# Fitting a nanobody to the surface of RuvA

Our target was RuvA from Legionellales, a subunit of the complex that drives Holliday junction branch migration. The site was a patch of helices and loops, with exposed hydrophobic side chains among polar ones.

Target sequence: MIGWLHGQIIDKHQPGKLVLDVNGVGYDVETSLNTFFQIENGNQPVGLHIHTIVREDALLLYGFLDKEERSLFRSLIKVNGVGPKLAMTVLSSISPKEFIQCIHQENAALLTKLPGIGKKTAERLVVEMRDSIKQFDGSVSDTFQKQAGSTHSQQEAISALEALGYKPQEAWKVMNKIDNGNKSCEQLIREALQILSSR

Starting nanobody: QLQLVESGGGLVQAGGSLRLSCTASGSTYFMGWFRQGPGKEREFVASIMILSGRIYYADSVKGRFTISRDNAKNTLYLQMNSLKSEDTAVYYCAAFADASYAGADVHWGKGTRVTVSS

Modelled complex:
Amino acid sequence: MIGWLHGQIIDKHQPGKLVLDVNGVGYDVETSLNTFFQIENGNQPVGLHIHTIVREDALLLYGFLDKEERSLFRSLIKVNGVGPKLAMTVLSSISPKEFIQCIHQENAALLTKLPGIGKKTAERLVVEMRDSIKQFDGSVSDTFQKQAGSTHSQQEAISALEALGYKPQEAWKVMNKIDNGNKSCEQLIREALQILSSR
Amino acid sequence: QLQLVESGGGLVQAGGSLRLSCTASGSTYFMGWFRQGPGKEREFVASIMILSGRIYYADSVKGRFTISRDNAKNTLYLQMNSLKSEDTAVYYCAAFADASYAGADVHWGKGTRVTVSS
């Protein structure tokens, strides 16, 4: 099984599909659209984490910029009715963080907005992924802490706003607008309430 | 079958502006612009994910080009400012249909030609 490829992009003509030249061997790799458009068309090599699917007539390689996205992909394809193409469509349509939040909030209605996901699949995703997204709680927490090592206050402030009756989406939207990484939880709450209460 | 109709190409002098349009015949979750210059391979220009609104630009066009969408008209726009001779290309609209299933191919328009003269 191929788990990692590092090389030069020699074909990037179709959205979500590229060819990676690794020491003279060209690998066909499919990525999410988010990954595809983030990869620069420069001369520098690209490293991708790979998920391999072997079929009788194909060797399919799915590429990811980080292990967290690959792990989420692997969890998605374990759900009945979710194949690799649908999983990549999900990862192209919303961020891994937004998807994990939908599962935490049991928001099947928002999941039905994703391409190729009907009501039954959305409900199955909420139910079947509830336990598997726990493996991302530390990673999601660590990601929040690293991006927001200064935003540990942000997570506390969002929890406080939710306790006051504000919706999580409103709390996150306002927090992303006001948090510069250097504010205390108390400052963030005070500023967010001024914005939210003036609406 | 999803159809993409492009318009707005033409001849313009360096430093000028053009606005490209692409109208889709059905719902899409991704729309974007690619271009193919003389003797070059097709390259990414700009894209928008319809649900999230997330926008990407190629480095070569950042700050000069602006992608936008009119949801009511199901139309994608590319405002091209400060045009350079290297922007001369056939510009293609690309989309994934909203009824996407695993293995669906990207839909391409026929292209609209932009020529930037010195």
């Amino acid at each position: 099984m191929i788990g990692w490829l590092h090389g030069q992009i020699i074909d990037k003509h179709q959205p979500g599909k590229l060819v990676l030249d690794v020491n003279g061997v060209g690998y066909d790799v499919e990525t999410s659209l988010n990954t595809f458009f983030q990869i620069e068309n420069g001369n520098q090599p690209v490293g991708l984490h790979i998920h391999t699917i072997v079929r009788e007539d194909a060797l399919l390689l799915y590429g990811f910029l980080d292990k967290e996205e690959r792990s989420l992909f692997r969890s998605l394809i374990k759900v009945n009715g979710v194949g690799p193409k649908l999983a990549m469509t999900v990862l192209s349509s919303i961020s891994p963080k937004e998807f994990i939040q939908c599962i935490h909030q049991e928001n099947a209605a928002l999941l039905t907005k994703l391409p190729g996901i009907g009501k039954k699949t959305a409900e199955r995703l909420v139910v079947e992924m509830r336990d598997s997204i726990k493996q991302f709680d530390g990673s999601v927490s660590d990601t929040f802490q690293k991006q927001a090592g200064s935003t540990h206050s942000q997570q506390e402030a969002i929890s406080a706003l939710e306790a006051l009756g504000y919706k999580p989406q409103e709390a996150w939207k306002v927090m992303n607008k006001i948090d510069n990484g250097n504010k205390s939880c108390e400052q963030l709450i005070r500023e967010a309430l001024q914005i939210l209460s003036s609406r | 079958q999803l159809q993409l109709v492009e318009s707005g190409g033409g001849l313009v002098q360096a430093g000028g502006s053009l606005r490209l349009s692409c109208t889709a015949s059905g719902s899409t979750y991704f729309m974007g612009w690619f271009r193919q210059g003389p003797g070059k391979e097709r390259e990414f220009v700009a894209s928008i994910m319809i649900l999230s609104g997330r926008i990407y630009y190629a480095d070569s066009v950042k700050g000069r080009f602006t992608i936008s969408r009119d949801n009511a008209k199901n139309t994608l726009y590319l405002q091209m400012n400060s045009l350079k001779s290297e922007d001369t290309a056939v510009y293609y609209c690309a989309a994934f249909a909203d009824a996407s299933y695993a293995g669906a191919d990207v839909h391409w328009g026929k292209g609209t030609r932009v020529t930037v003269s010195s």

Every structure and every change in binding here was predicted, with nothing measured. Numbering runs sequentially along each chain, without an antibody scheme. Each mutant was compared with the reference, meaning the best design up to that point.

## Around target Leu33 and Phe37

Let's begin with binder Phe30→Asp, whose predicted effect was negative. The phenylalanine had rested against target Pro15, Leu33 and Phe37. Aspartate only grazed target Leu33, Ser92 and Ser93, and the nanobody shifted. A short, charged side chain was probably a poor partner for that greasy patch.

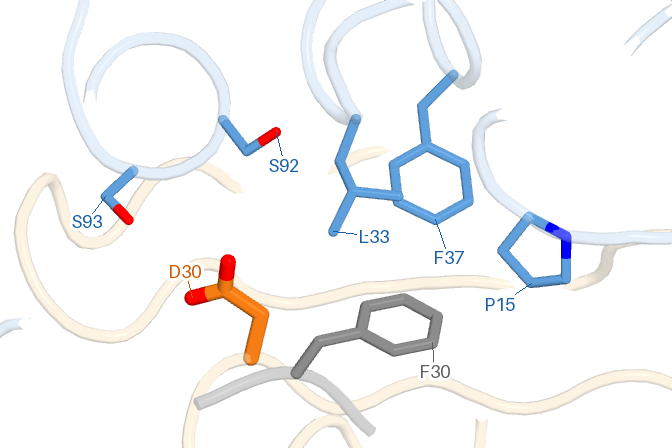
Binder Phe30→Asp, with the old side chain in gray, the new one in orange, and target residues including Pro15, Leu33 and Phe37 in blue. The close-ups each come from a single predicted structure, whose polar contacts are dashed; the description keeps to bonds found in a majority of the models.

The next mutant combined Phe30→Ile, Leu51→Asp and Tyr56→Leu, and the modelled interface deteriorated sharply. In the reference, binder Leu51 had touched target Lys113 and Leu114, while binder Tyr56 had hydrogen-bonded to target Asn34 and leaned on Phe37. The mutant could not be placed reliably, so its contacts, and each mutation's share of the damage, remained unknown.

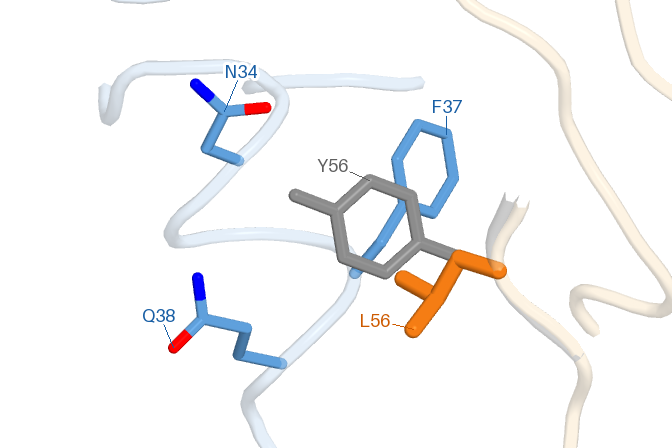
Binder Tyr56→Leu near target Asn34, Phe37 and Gln38, with the mutant laid onto the reference pose.

Together, Tyr29→Arg, Phe30→Met and Phe96→Asp were expected to reduce affinity greatly. The pose moved, yet arginine kept the tyrosine's contacts with target Thr89 and Pro115, adding a hydrogen bond to Thr89, and methionine kept the partners of binder Phe30. Aspartate, however, hardly reached target Leu33, where the ring of binder Phe96 had rested. That loss was a plausible cause, though it was never tested separately.

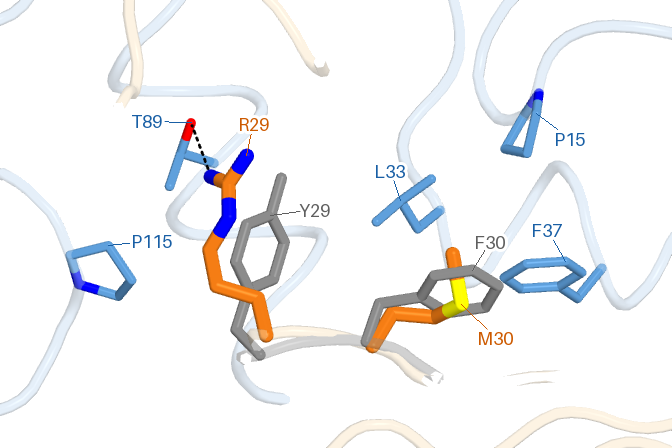
Binder Tyr29→Arg and Phe30→Met near target Pro15, Leu33, Phe37, Thr89 and Pro115, with the old binder laid onto the new pose.

For Ser47→Leu, Met49→Gln and Arg54→Tyr, the predicted effect was strongly negative. Leucine touched target Phe37, as serine had. Glutamine gave up the methionine's contacts with target Leu33 and Ser92 and hydrogen-bonded to the backbone of Ser93, while the hydrogen bond from binder position 54 moved from target Asn34 to Ser95. In the shifted pose, binder Phe30 also lost target Phe37. The new polar contacts apparently could not repay the lost hydrophobic ones.

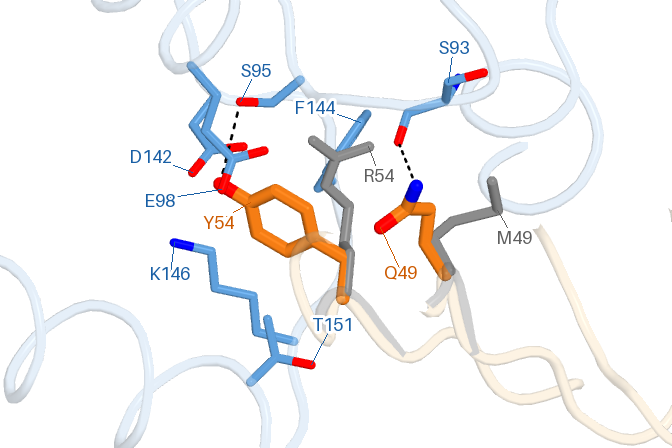
Binder Arg54→Tyr and Met49→Gln near target Ser93, Ser95, Glu98 and Thr151, with the old binder laid onto the new pose.

## Target Thr89 and the nanobody's CDR3 loop

With Tyr29→Phe alone, the predicted effect was neutral. Without its hydroxyl, the ring stayed on target Pro115 but left Thr89, which binder Tyr101 picked up. The hydroxyl seemed dispensable, and the starting design remained our reference.

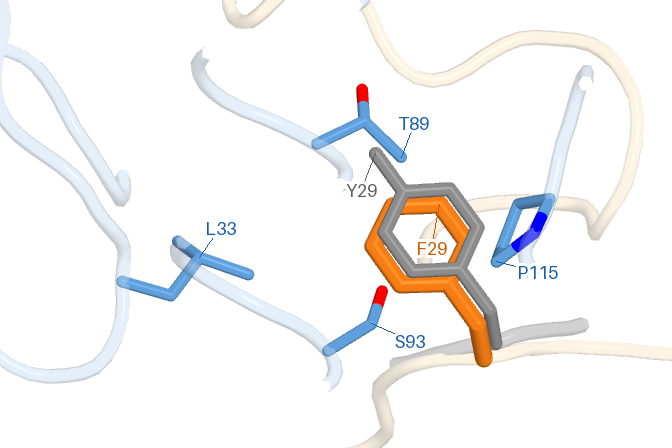
Binder Tyr29→Phe beside target Leu33, Thr89, Ser93 and Pro115.

Next came Ala102→Val, and the modelled interface improved. Alanine had only brushed target Lys85. Valine settled against target Leu33, Met88 and Thr89, with a backbone hydrogen bond to Thr89. Nearby, binder Tyr101 reached target Lys85, and binder Gly103 gained a backbone hydrogen bond to target Lys17. The added methyl groups probably filled a hydrophobic gap and helped seat the loop. This mutant became the reference.

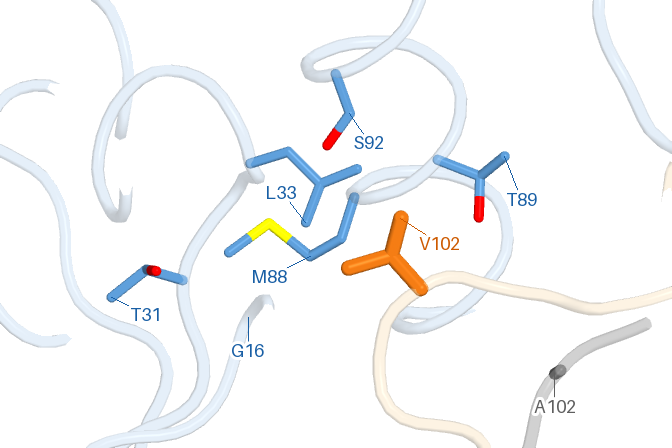
Binder Ala102→Val among target Leu33, Met88 and Thr89, with the old binder laid onto the new pose.

On that background, Ala104→Ser was expected to enhance affinity. Alanine had lightly touched target Lys17, and serine found no consistent partner. The pose shifted, and binder Leu51 regained a contact with target Lys113 seen in the starting design. Local contacts did not explain the gain, but the serine was carried forward with Val102.

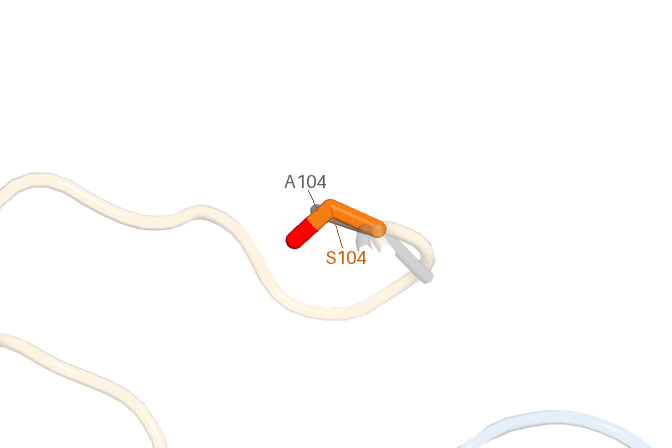
Binder Ala104→Ser, with the old binder laid onto the new pose and no target residue close enough to draw.

## From target Lys85 to Pro115

We then had Tyr29→Phe, Met49→Ile and Leu51→Phe, whose joint predicted effect was positive. Binder Phe29 kept target Thr89 and Pro115, and isoleucine held target Leu33 while trading Ser92 for Ser93. Binder Phe51 retained the leucine's contacts with target Ile94, Lys113 and Leu114 and added Ser93 and Leu110. A broad ring may have covered this surface better, although no mutant isolated its contribution. All three mutations entered the reference.

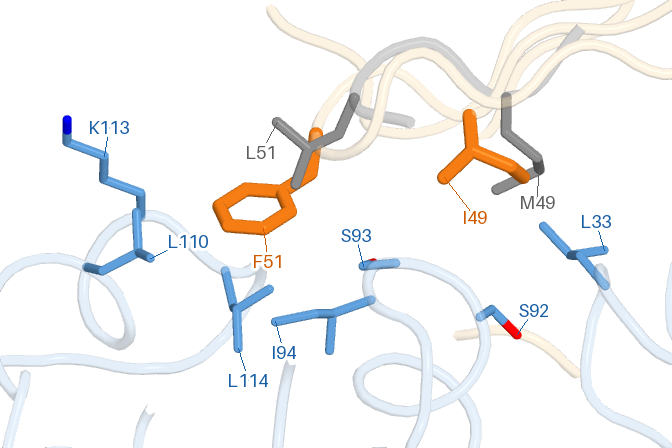
Binder Leu51→Phe and Met49→Ile against target Leu33, Ser93, Ile94, Leu110, Lys113 and Leu114.

Tyr101→Phe left the modelled interface essentially unchanged. Either ring lay against target Lys85 and Leu86, suggesting that the hydroxyl contributed little. The reference kept its tyrosine.

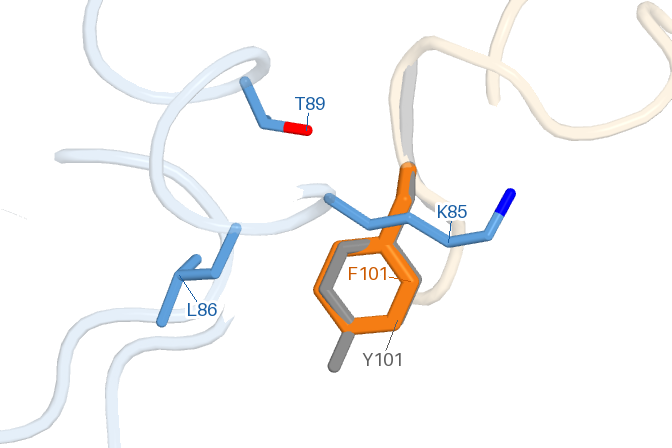
Binder Tyr101→Phe beside target Lys85, Leu86 and Thr89.

What about the reversal, Val102→Ala? It was expected to reduce affinity. The valine's contacts with target Leu33, Met88 and Thr89 vanished, leaving alanine just within reach of Glu30 and Lys85. The pose shifted, and the backbone hydrogen bonds to target Thr89 and Lys17 went too. This supported the idea that valine anchored the loop, and it stayed.

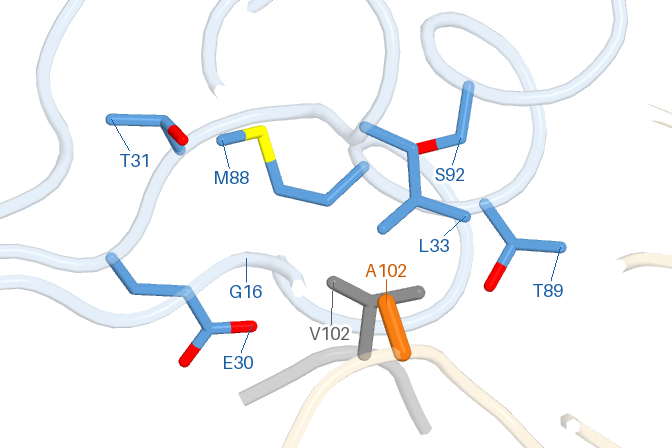
Binder Val102→Ala near target Glu30, Leu33, Met88 and Thr89.

With Phe29→Ile, Phe51→Val and Ser104→Asn, the modelled interface deteriorated. As the nanobody moved, isoleucine kept target Pro115 but exchanged Thr89 for Leu33. Valine merely skimmed the surface that binder Phe51 had covered. Binder Ser104, which by now made a backbone hydrogen bond to target Gln14, gave way to an asparagine bonded to target Lys85. Lost bulk at position 51 was a reasonable suspect, but any of the three could have contributed.

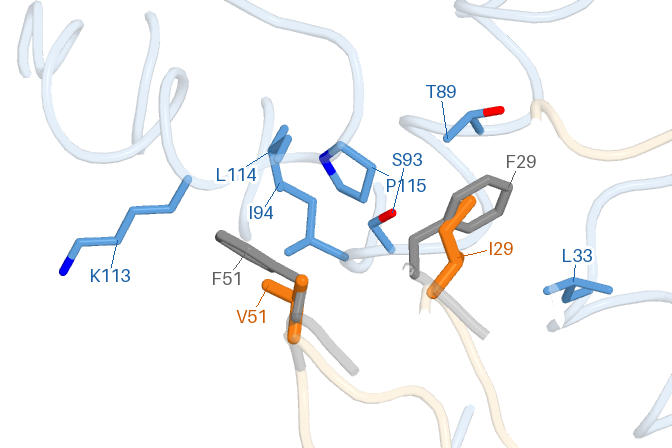
Binder Phe51→Val and Phe29→Ile near target Leu33, Thr89, Ile94, Lys113, Leu114 and Pro115.

## The nanobody's CDR2 region

The single mutation Ser52→Leu had a negative predicted effect. Serine had scarcely met target Ser93, whereas leucine lay against Ile94 and Glu98, and binder Arg54 gained a salt bridge to that glutamate. These contacts did not explain the result. Notice that simply adding interactions was no guarantee of a better prediction.

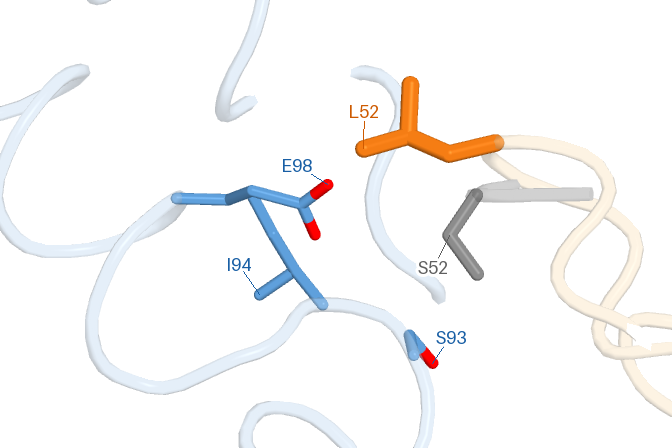
Binder Ser52→Leu beside target Ser93, Ile94 and Glu98.

Ile49→Gln, Arg54→Ser and Tyr101→Ile arrived together and were expected to reduce affinity substantially. Glutamine replaced the isoleucine's contacts with target Leu33 and Ser93 with a hydrogen bond to Asn34. Binder position 54 lost only a glancing contact with target Thr151, while position 101 kept target Lys85 but lost Leu86. Binder Phe51 also slipped off target Ser93. Once again, glutamine at 49 had abandoned target Leu33, hinting at a need for a nonpolar residue, though other mutations accompanied it both times.

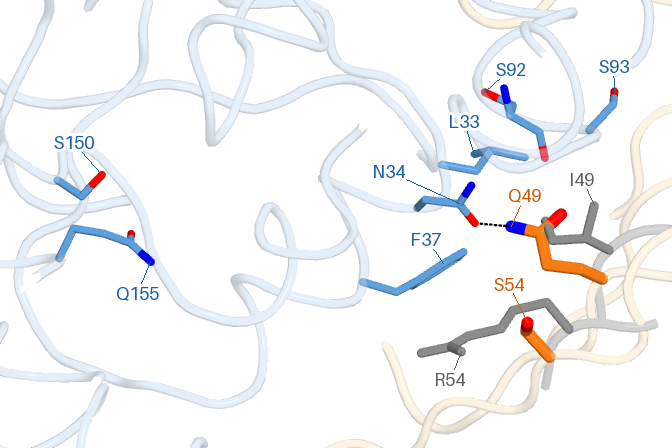
Binder Ile49→Gln and Arg54→Ser near target Leu33, Asn34, Phe37, Ser92 and Ser93.

## Between target Leu33 and Met88

Under Phe30→Leu, Phe96→Leu and Val102→Ile, the modelled interface deteriorated severely. Both leucines kept the partners of the rings they replaced. Isoleucine held target Leu33 but lost Met88 and Thr89, including the backbone hydrogen bond. In the altered pose, binder Phe29 left target Thr89 and binder Tyr101 left target Leu86. All three replacements were hydrophobic, so size and shape probably made the difference.

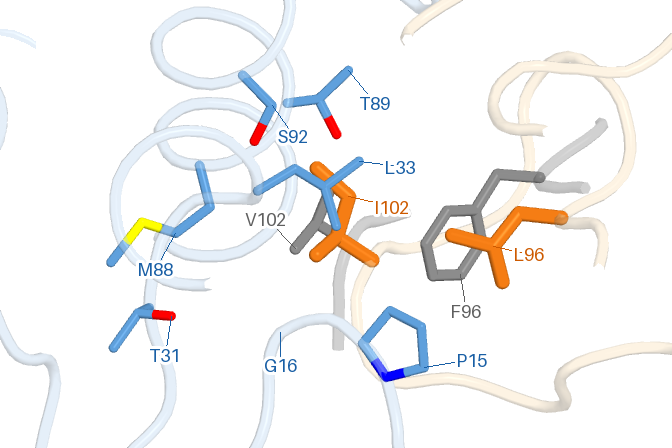
Binder Val102→Ile and Phe96→Leu near target Pro15, Leu33, Met88 and Thr89.

For Val102→Leu by itself, the predicted effect was negative. Leucine preserved the valine's contacts and backbone hydrogen bond and also reached target Ser32, while binder Phe96 gained target Pro15. The contacts offered no clear cause. Since alanine had also fared worse, one reading was that this space suited something of valine's size and shape.

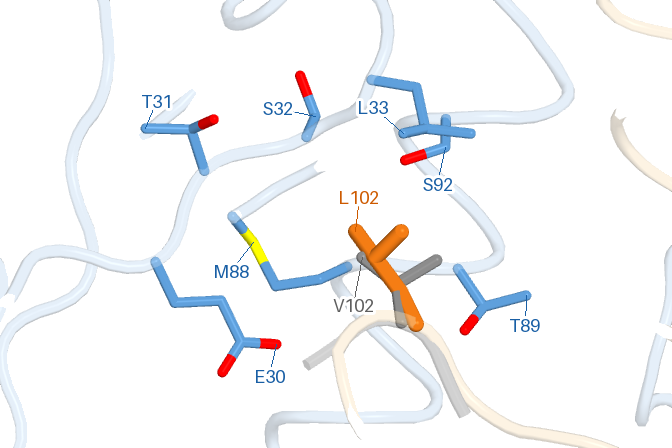
Binder Val102→Leu among target Ser32, Leu33, Met88 and Thr89.

## The whole interface

The best design carried Tyr29→Phe, Met49→Ile, Leu51→Phe, Ala102→Val and Ala104→Ser. Its interface was modelled with confidence, and the predicted effect relative to the start was strongly positive.

Final nanobody: QLQLVESGGGLVQAGGSLRLSCTASGSTFFMGWFRQGPGKEREFVASIIIFSGRIYYADSVKGRFTISRDNAKNTLYLQMNSLKSEDTAVYYCAAFADASYVGSDVHWGKGTRVTVSS

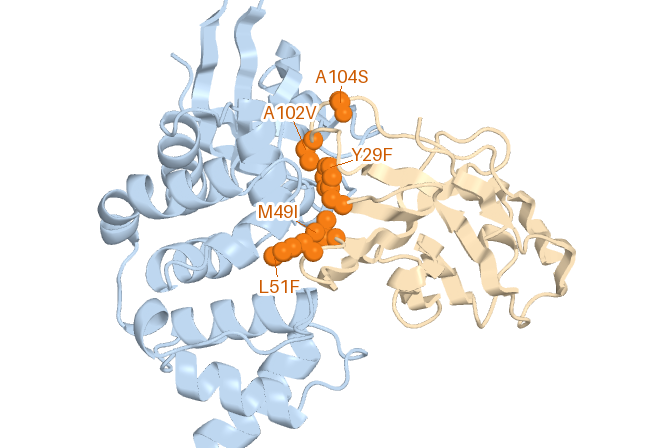
The final complex, with the target in pale blue, the binder in pale orange, and side chains that differ from the start as orange spheres.

So what did this target want? The predictions favored a largely hydrophobic binder face. The clearest preference was for valine at binder position 102, against target Leu33, Met88 and Thr89. Binder Phe51 near target Leu110 and Leu114, and nonpolar Ile49 on target Leu33, were favored as part of a group. Aromatic binder residues Phe30, Tyr56 and Phe96 covered the patch formed by target Pro15, Leu33 and Phe37, with the tyrosine also hydrogen-bonding to target Asn34. Either phenylalanine or tyrosine served at binder positions 29 and 101, and serine was preferred to alanine at 104.

On the binder, the predictions argued against aspartate at 30, leucine at 52, and either alanine or leucine at 102. Less directly, because the evidence came from combined mutations, they favored keeping charged or polar side chains away from 49, 51 and 96, and keeping the aromatic rings over aliphatic substitutes.